# Editing a nanobody against a DUF2635 domain-containing protein

Target, a DUF2635 domain-containing protein from Sphingomonadaceae: MSKTRPAYIVRNFKDAGTEQRFSKGEVKPIAVGQFDDWKLAGLVREPNADELKAARLENSAEAKPA

Starting nanobody (VHH), numbered sequentially rather than by an antibody scheme: DVQLVESGGGLVQPGGSLRLSCAASESIAHIRVMAWYRQGPGEQRELVAVITSSGNKAYADSVKGRFTISRDNAKNMVYLLMSNLRPEDTAVYYCNRELRPPWGQGTQVTVSS

Predicted structure:
């Protein structure tokens, strides 16, 4: 699996290569190298502890049925 | 010390096109992030488009499908091709690397019928 890290989305944008859309306020996994580039561009930042906790709880709820 | 100079702005009718240019004083081949920003009247500066050294691109939702960013490392240029322009695209457009000051003077784009 590709290496990813959680990213807090600072503004709405779309990745032209993957067509993936990112909405302000979301916490999404992003490839490590791309995270560094997009942070330099002002598109993402590290989530704080509360933001990360909320995202992890949401993922756990989704994974339960499987 | 990389200096960036924006050009190519002007007055254009709605639906028109412009190509903005960003000339760099040194090689841009190793600059990880080049981007275009804009600031409209009474607005804060906002990101428009990003291109990385690996060629990855991202766009603000407001311009997706209408604007294309590109870079030409041989000429030390970054471009913004703007199509289907609308009055809300009226702004001063800035080229910048990695959000590092100083910002240039920008180039004015005015879209008016």
């Amino acid at each position: 699996m590709s290496k990813t890290r959680p990213a807090y989305i600072v503004r709405n944008f779309k990745d032209a290569g993957t067509e993936q859309r990112f909405s302000k306020g979301e916490v999404k996994p992003i490839a490590v190298g791309q995270f560094d580039d997009w942070k330099l561009a002002g598109l993402v930042r590290e989530p704080n502890a509360d933001e990360l906790k909320a995202a992890r709880l949401e993922n756990s709820a989704e994974a339960k049925p499987a | 010390d990389v200096q960036l100079v924006e050009s190519g702005g002007g007055l254009v009718q709605p639906g028109g096109s412009l190509r903005l240019s960003c000339a760099a004083s040194e090689s841009i081949a190793h600059i990880r992030v080049m981007a275009w920003y804009r600031q409209g009247p009474g607005e804060q500066r906002e990101l428009v488009a990003v291109i990385t050294s690996s060629g990855n691109k991202a766009y603000a939702d407001s311009v997706k499908g209408r604007f294309t960013i590109s870079r030409d490392n041989a000429k030390n240029m970054v471009y913004l091709l703007m199509s289907n322009l609308r009055p809300e695209d009226t702004a001063v457009y800035y080229c910048n690397r990695e959000l590092r000051p100083p910002w240039g003077q920008g180039t004015q784009v005015t879209v008016s019928s």

The site had two parts. The binder's CDR1, CDR3 and part of CDR2 met a target helix bearing D37, L40 and A41. Further along CDR2, the backbone hydrogen-bonded to target K14 and A16, beside F13.

All structures and binding effects here are predictions and may be mistaken. Each round was built on and compared with the best design so far, and its edits were kept only after a predicted gain.

## Round 1: R32K and E98N

R32K in CDR1 and E98N in CDR3 gave a predicted loss. Lysine still touched target L40 but lacked the arginine's salt bridge to target D37, while asparagine only grazed the L40 side chain that glutamate had rested against. Either change could have loosened the hold on the helix.

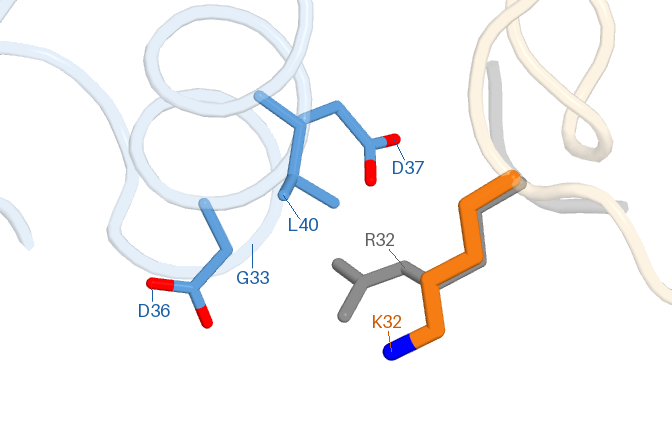
R32K near target D37 and L40, with the old side chain gray, the new one orange and target residues blue. Here and below, any dashes link polar atoms that lie close in one sampled model; some don't hold up in repeat predictions, and the text doesn't count them.

## Round 2: N56L and Y59L

The CDR2 pair N56L and Y59L also brought a predicted loss. L56 gained packing against target W38, and L59 preserved the tyrosine's contacts with target K14 and A16. Binder S54 gained a hydrogen bond, but V33 and D61 lost packing, suggesting an unhelpful shift in fit.

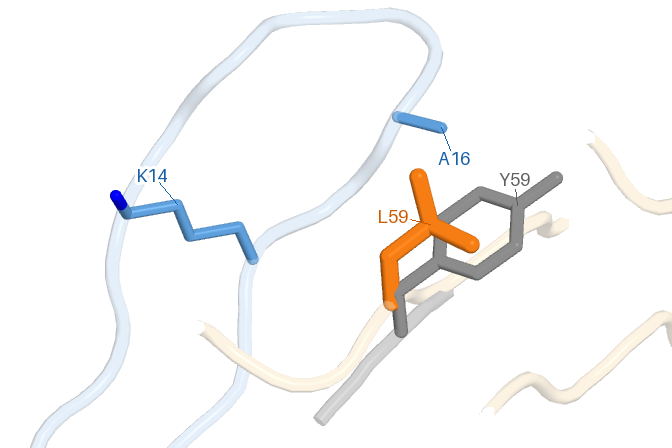
Y59L beside target K14 and A16.

## Round 3: R32E and L99Y

Combining R32E with L99Y in CDR3 caused a large predicted loss. No reliable pose emerged. Glutamate would replace a salt bridge to target D37 with repulsion, and tyrosine might crowd target A41, where leucine had packed.

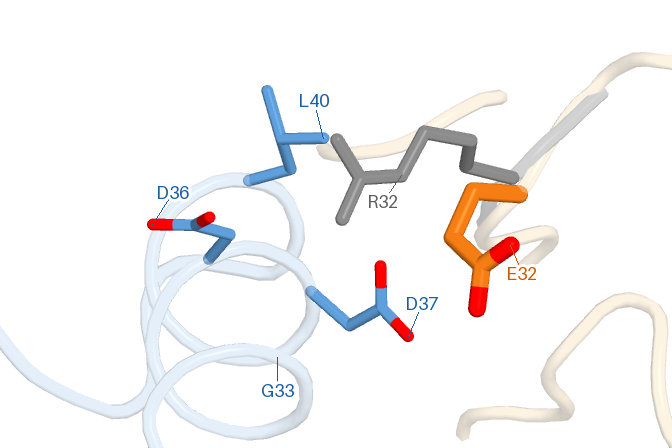
R32E, laid onto the earlier pose, near target D37 and L40.

## Round 4: A58W and L99F

With A58W in CDR2 and L99F, the predicted loss was again large. The binder could not be placed with confidence. Aromatic rings may have been too bulky where alanine had met target F13 and leucine had met target A41.

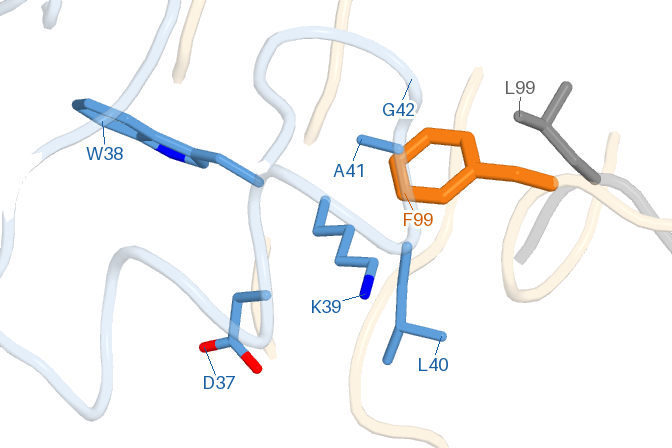
L99F, laid onto the earlier pose, near target L40 and A41.

## Round 5: T52N, K57V and L99I

T52N and K57V in CDR2, together with L99I, left predicted binding about unchanged. N52 added hydrogen bonds to target Q34 and D37, V57 retained the backbone bond to target A16, and I99 still met target A41. The extra bonds may merely have replaced bonds to water.

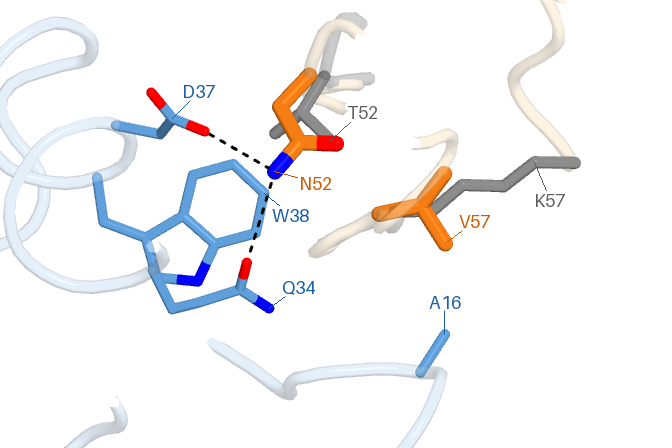
K57V and T52N with target A16, Q34, D37 and W38.

## Round 6: R32K, K57R and A58V

R32K, K57R and A58V produced a predicted gain and were carried forward. Alanine had reached only target F13, whereas valine also touched W38 and L43, plausibly filling a hydrophobic hollow. Binder N56 gained hydrogen bonds to target D15 and W38. K32 held the salt bridge this time, and R57 kept its backbone bond. The three contributions could not be separated.

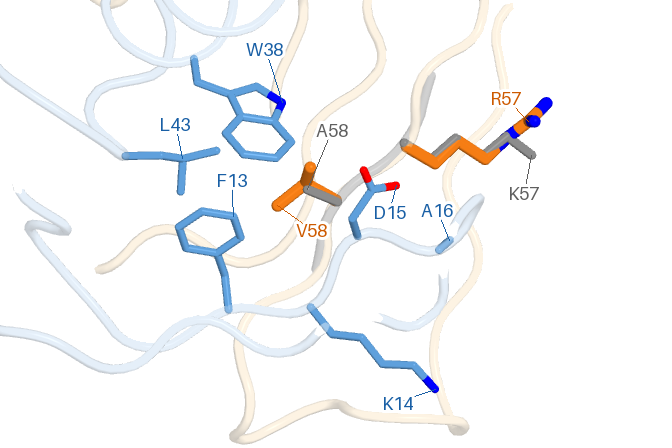
A58V and K57R with target F13, A16, W38 and L43.

## Round 7: Y59Q and L99N

A further predicted gain came from Y59Q and L99N, and both were kept. Glutamine added a second hydrogen bond to target K14, and framework residue D61 formed a backbone bond with target N12. N99 gave up the leucine's packing on target A41, so tighter pairing along the target strand may have outweighed that cost.

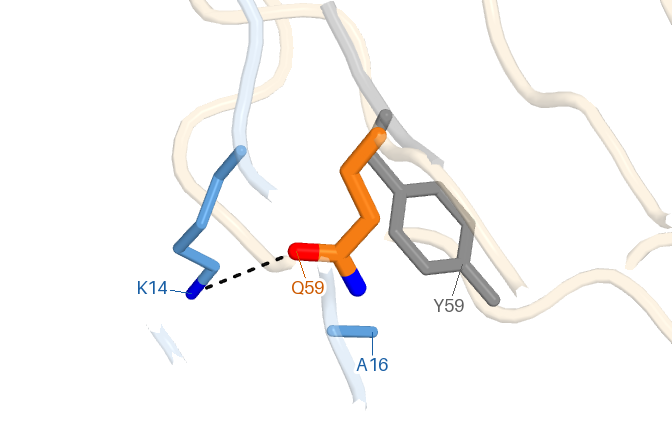
Y59Q beside target K14 and A16.

## Round 8: S54G and R57K

The CDR2 edits S54G and R57K made little predicted difference. Serine had only brushed target D37, so glycine had little to lose. Lysine kept the bond to target A16, as expected of an interaction between backbones.

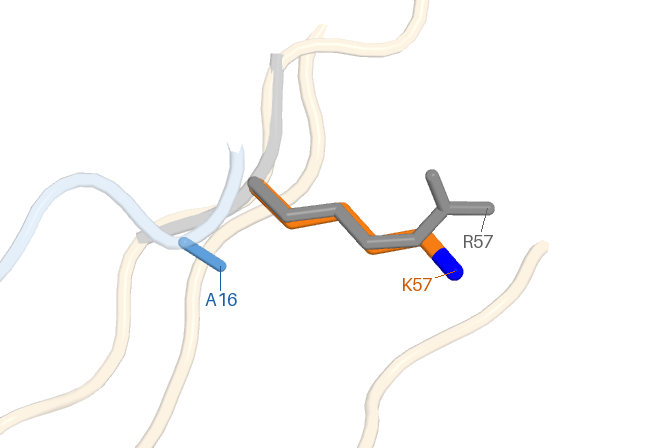
R57K beside target A16.

## Round 9: V33G and Q59E

V33G in CDR1 with Q59E led to a large predicted loss. The pose became uncertain. Glycine removed a side chain that had rested on target D37, L40 and A41, a plausible cause, although glutamate's effect beside target K14 remained unknown.

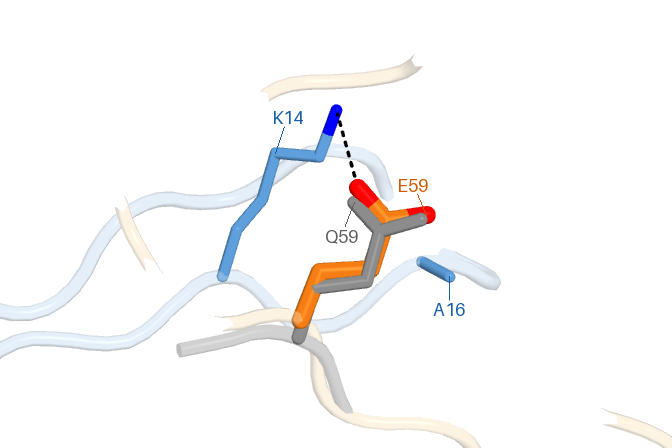
Q59E beside target K14 and A16.

## Round 10: V50K and S54G

The predicted loss from V50K and S54G, both in CDR2, was large. No dependable pose was found. Since S54G had been tolerated in round 8, suspicion fell on lysine, which would bury a long, charged side chain where valine had met target A41.

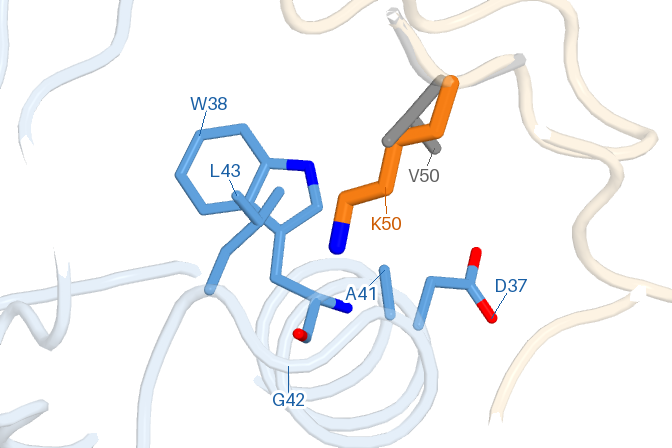
V50K, laid onto the earlier pose, near target W38, A41 and L43.

## Round 11: R57K and V58A

Reverting with R57K and V58A incurred a large predicted loss. Alanine no longer filled the space between target F13, W38 and L43, and the hydrogen bonds from binder N56 and D61 disappeared. As R57K had been tolerated in round 8, losing the valine probably mattered more.

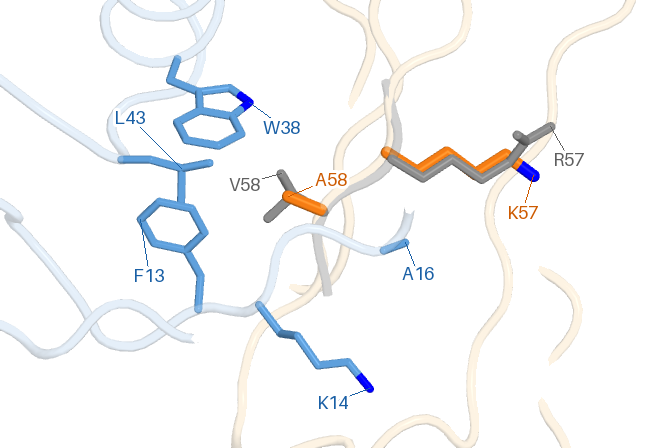
V58A and R57K with target F13, A16, W38 and L43.

## Round 12: S54R and E98N

S54R and E98N yielded a predicted gain and joined the best design so far. Unlike the short serine, arginine packed against target G33 and formed a salt bridge with D37. N98 stayed on target L40, while binder N99 now hydrogen-bonded to that residue's backbone and touched A41. Either end of the helix contact could have supplied the benefit.

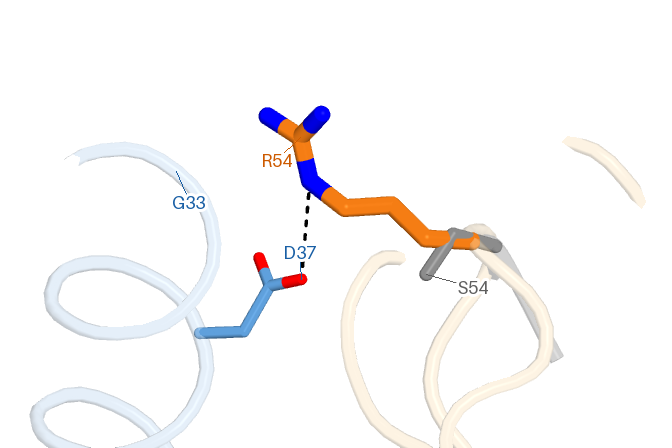
S54R with target G33 and D37.

## Round 13: N56I and V58T

A large predicted loss followed N56I and V58T. The complex had no trustworthy pose. Isoleucine could not reproduce the asparagine's hydrogen bonds to target D15 and W38, and threonine, though shaped like valine, would put a hydroxyl among hydrophobic side chains.

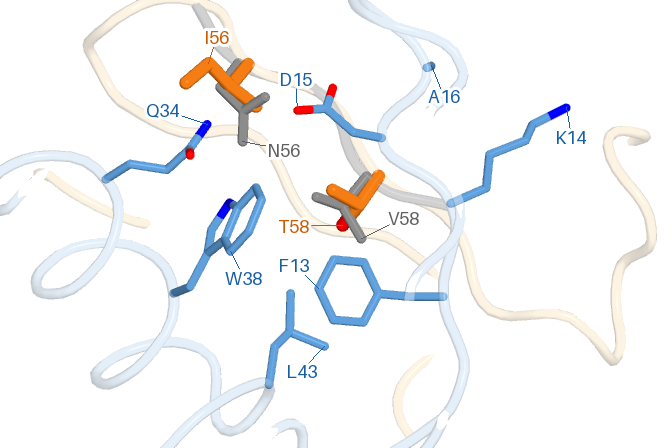
V58T and N56I with target F13, D15, W38 and L43.

## Round 14: K32N, V33F and N99S

Together, K32N, V33F and N99S gave a large predicted loss. Placement was again uncertain, and all three positions had touched the target helix. Phenylalanine may have overfilled the valine's space, while the shorter N32 and S99 may have fallen short of target L40.

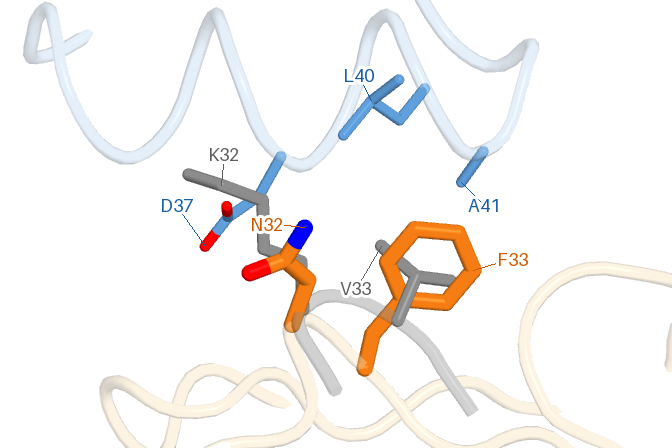
V33F and K32N with target D37, L40 and A41.

## Round 15: V58L and N98R

V58L and N98R resulted in a large predicted loss. Leucine kept the valine's partners and added target D15, but arginine only skimmed target L40, and binder N99 lost its hold on L40 and A41. Either larger side chain could have displaced CDR3.

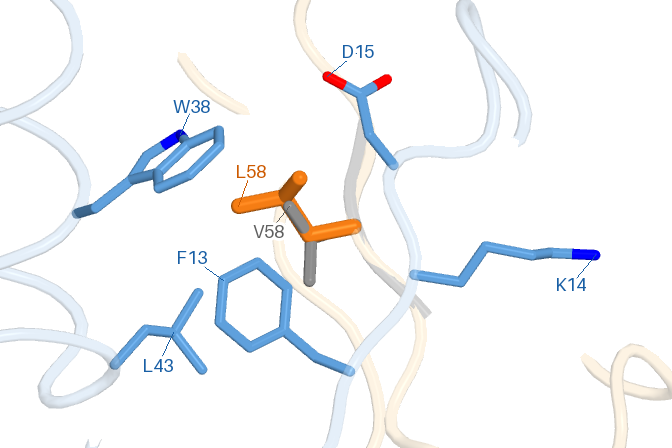
V58L with target F13, D15, W38 and L43.

## Round 16: R57K and Q59Y

Restoring the starting residues through R57K and Q59Y meant a predicted loss. Both retained their backbone bonds, yet binder D61 left target N12, and N99 lost its bond to target L40. Glutamine may allow better seating than tyrosine, though the local contacts did not show why.

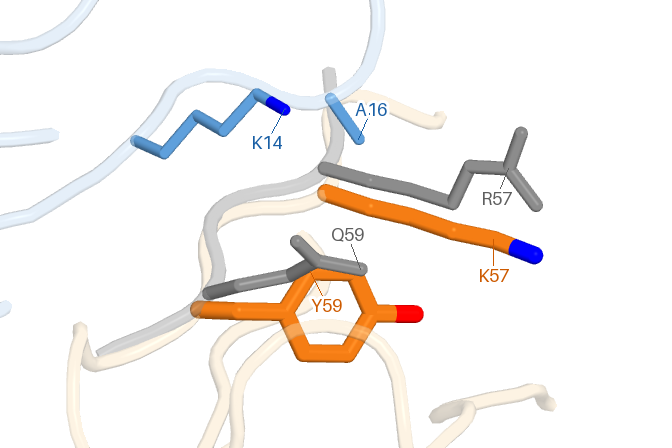
R57K and Q59Y beside target K14 and A16.

## Round 17: T52V and V58Y

For T52V and V58Y, the predicted loss was large. V52 touched target D37 as threonine had, and tyrosine added contact with target D15 and a hydrogen bond to W38. However, binder N56 lost its bonds to those same residues, and V33 left D37, suggesting that the ring disturbed its neighbors.

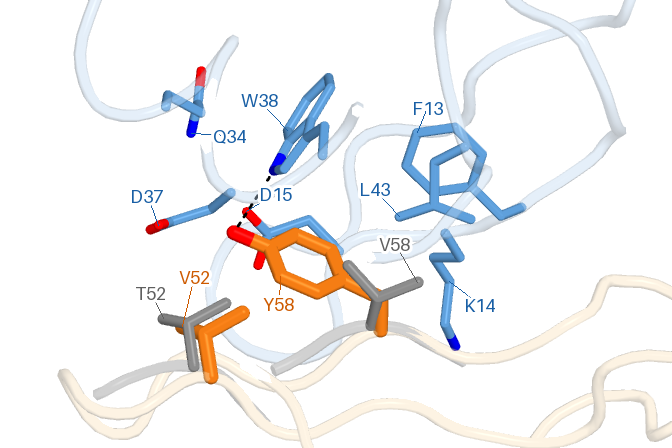
V58Y and T52V with target F13, D15, D37, W38 and L43.

## Round 18: Q59I and N99F

Q59I paired with N99F was another large predicted loss. No convincing pose remained. Phenylalanine lacks the amide that had probably bonded to the backbone of target L40 and may have crowded A41. The effect of isoleucine beside target K14 was unresolved.

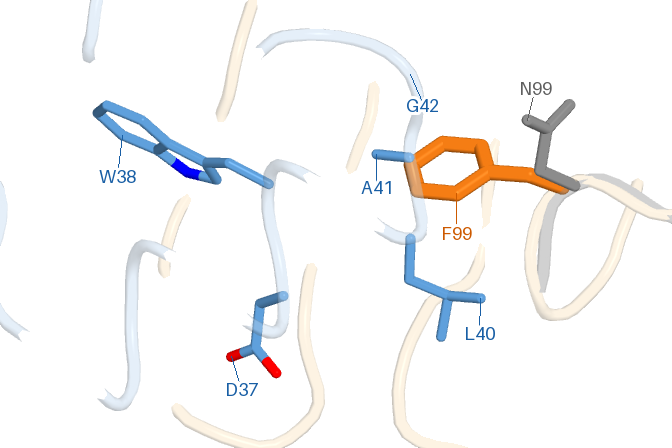
N99F, laid onto the earlier pose, near target L40 and A41.

## Round 19: N98R and N99D

The CDR3 edits N98R and N99D gave a predicted loss. Aspartate formed a salt bridge with target R11 and a backbone bond with L40, but packed on G42 instead of A41. Arginine again only grazed target L40, which binder K32 also left. The new salt bridge apparently did not repay the lost helix packing.

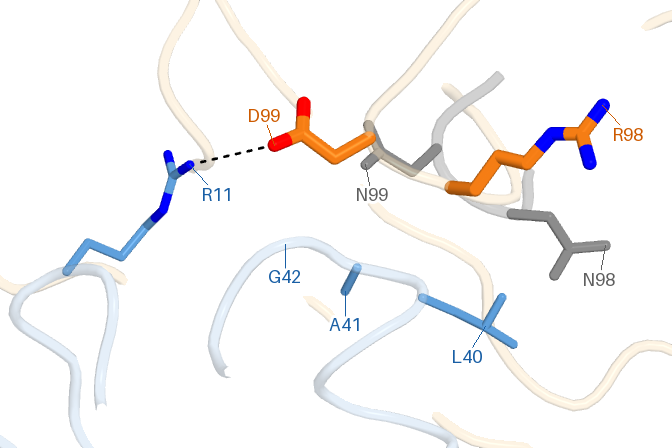
N99D and N98R with target R11, L40, A41 and G42.

## The final design

The best design came from round 12 and showed a large predicted gain over the start, with a moderately confident interface. It carried R32K, S54R, K57R, A58V, Y59Q, E98N and L99N.

Final sequence: DVQLVESGGGLVQPGGSLRLSCAASESIAHIKVMAWYRQGPGEQRELVAVITSRGNRVQADSVKGRFTISRDNAKNMVYLLMSNLRPEDTAVYYCNRNNRPPWGQGTQVTVSS

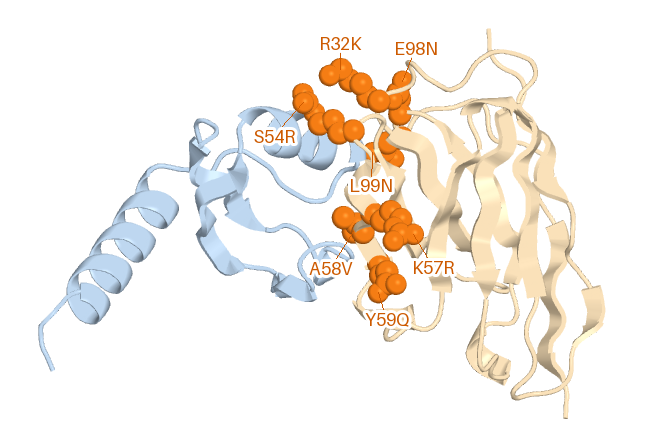
The final complex, with the target pale blue, the binder pale orange and side chains differing from the start as orange spheres.

## What the target wants from a binder

The predictions favored a snug hydrophobic center, with binder V58 against target F13, W38 and L43, and N56 hydrogen-bonding to target D15 and W38. Every variant that replaced V58 with a smaller, larger or more polar residue suffered a large predicted loss, although each carried another edit. Alongside, binder positions 57, 59 and 61 paired through their backbones with target A16, K14 and N12. Position 57 seemed tolerant, glutamine was favored at 59, and D61 also formed a salt bridge with target R21.

On the helix, the predictions favored compact residues at binder V33, V50 and T52, and a positive partner for target D37. In the final model that partner was R54, with K32 packing on target L40. Asparagines at 98 and 99 fitted the helix end. The changes to avoid, by inference from these combined edits, were aromatic rings at 33, 58 or 99, glycine at 33, negative charge at 32, positive charge at 50 or 98, and aliphatic side chains at 56.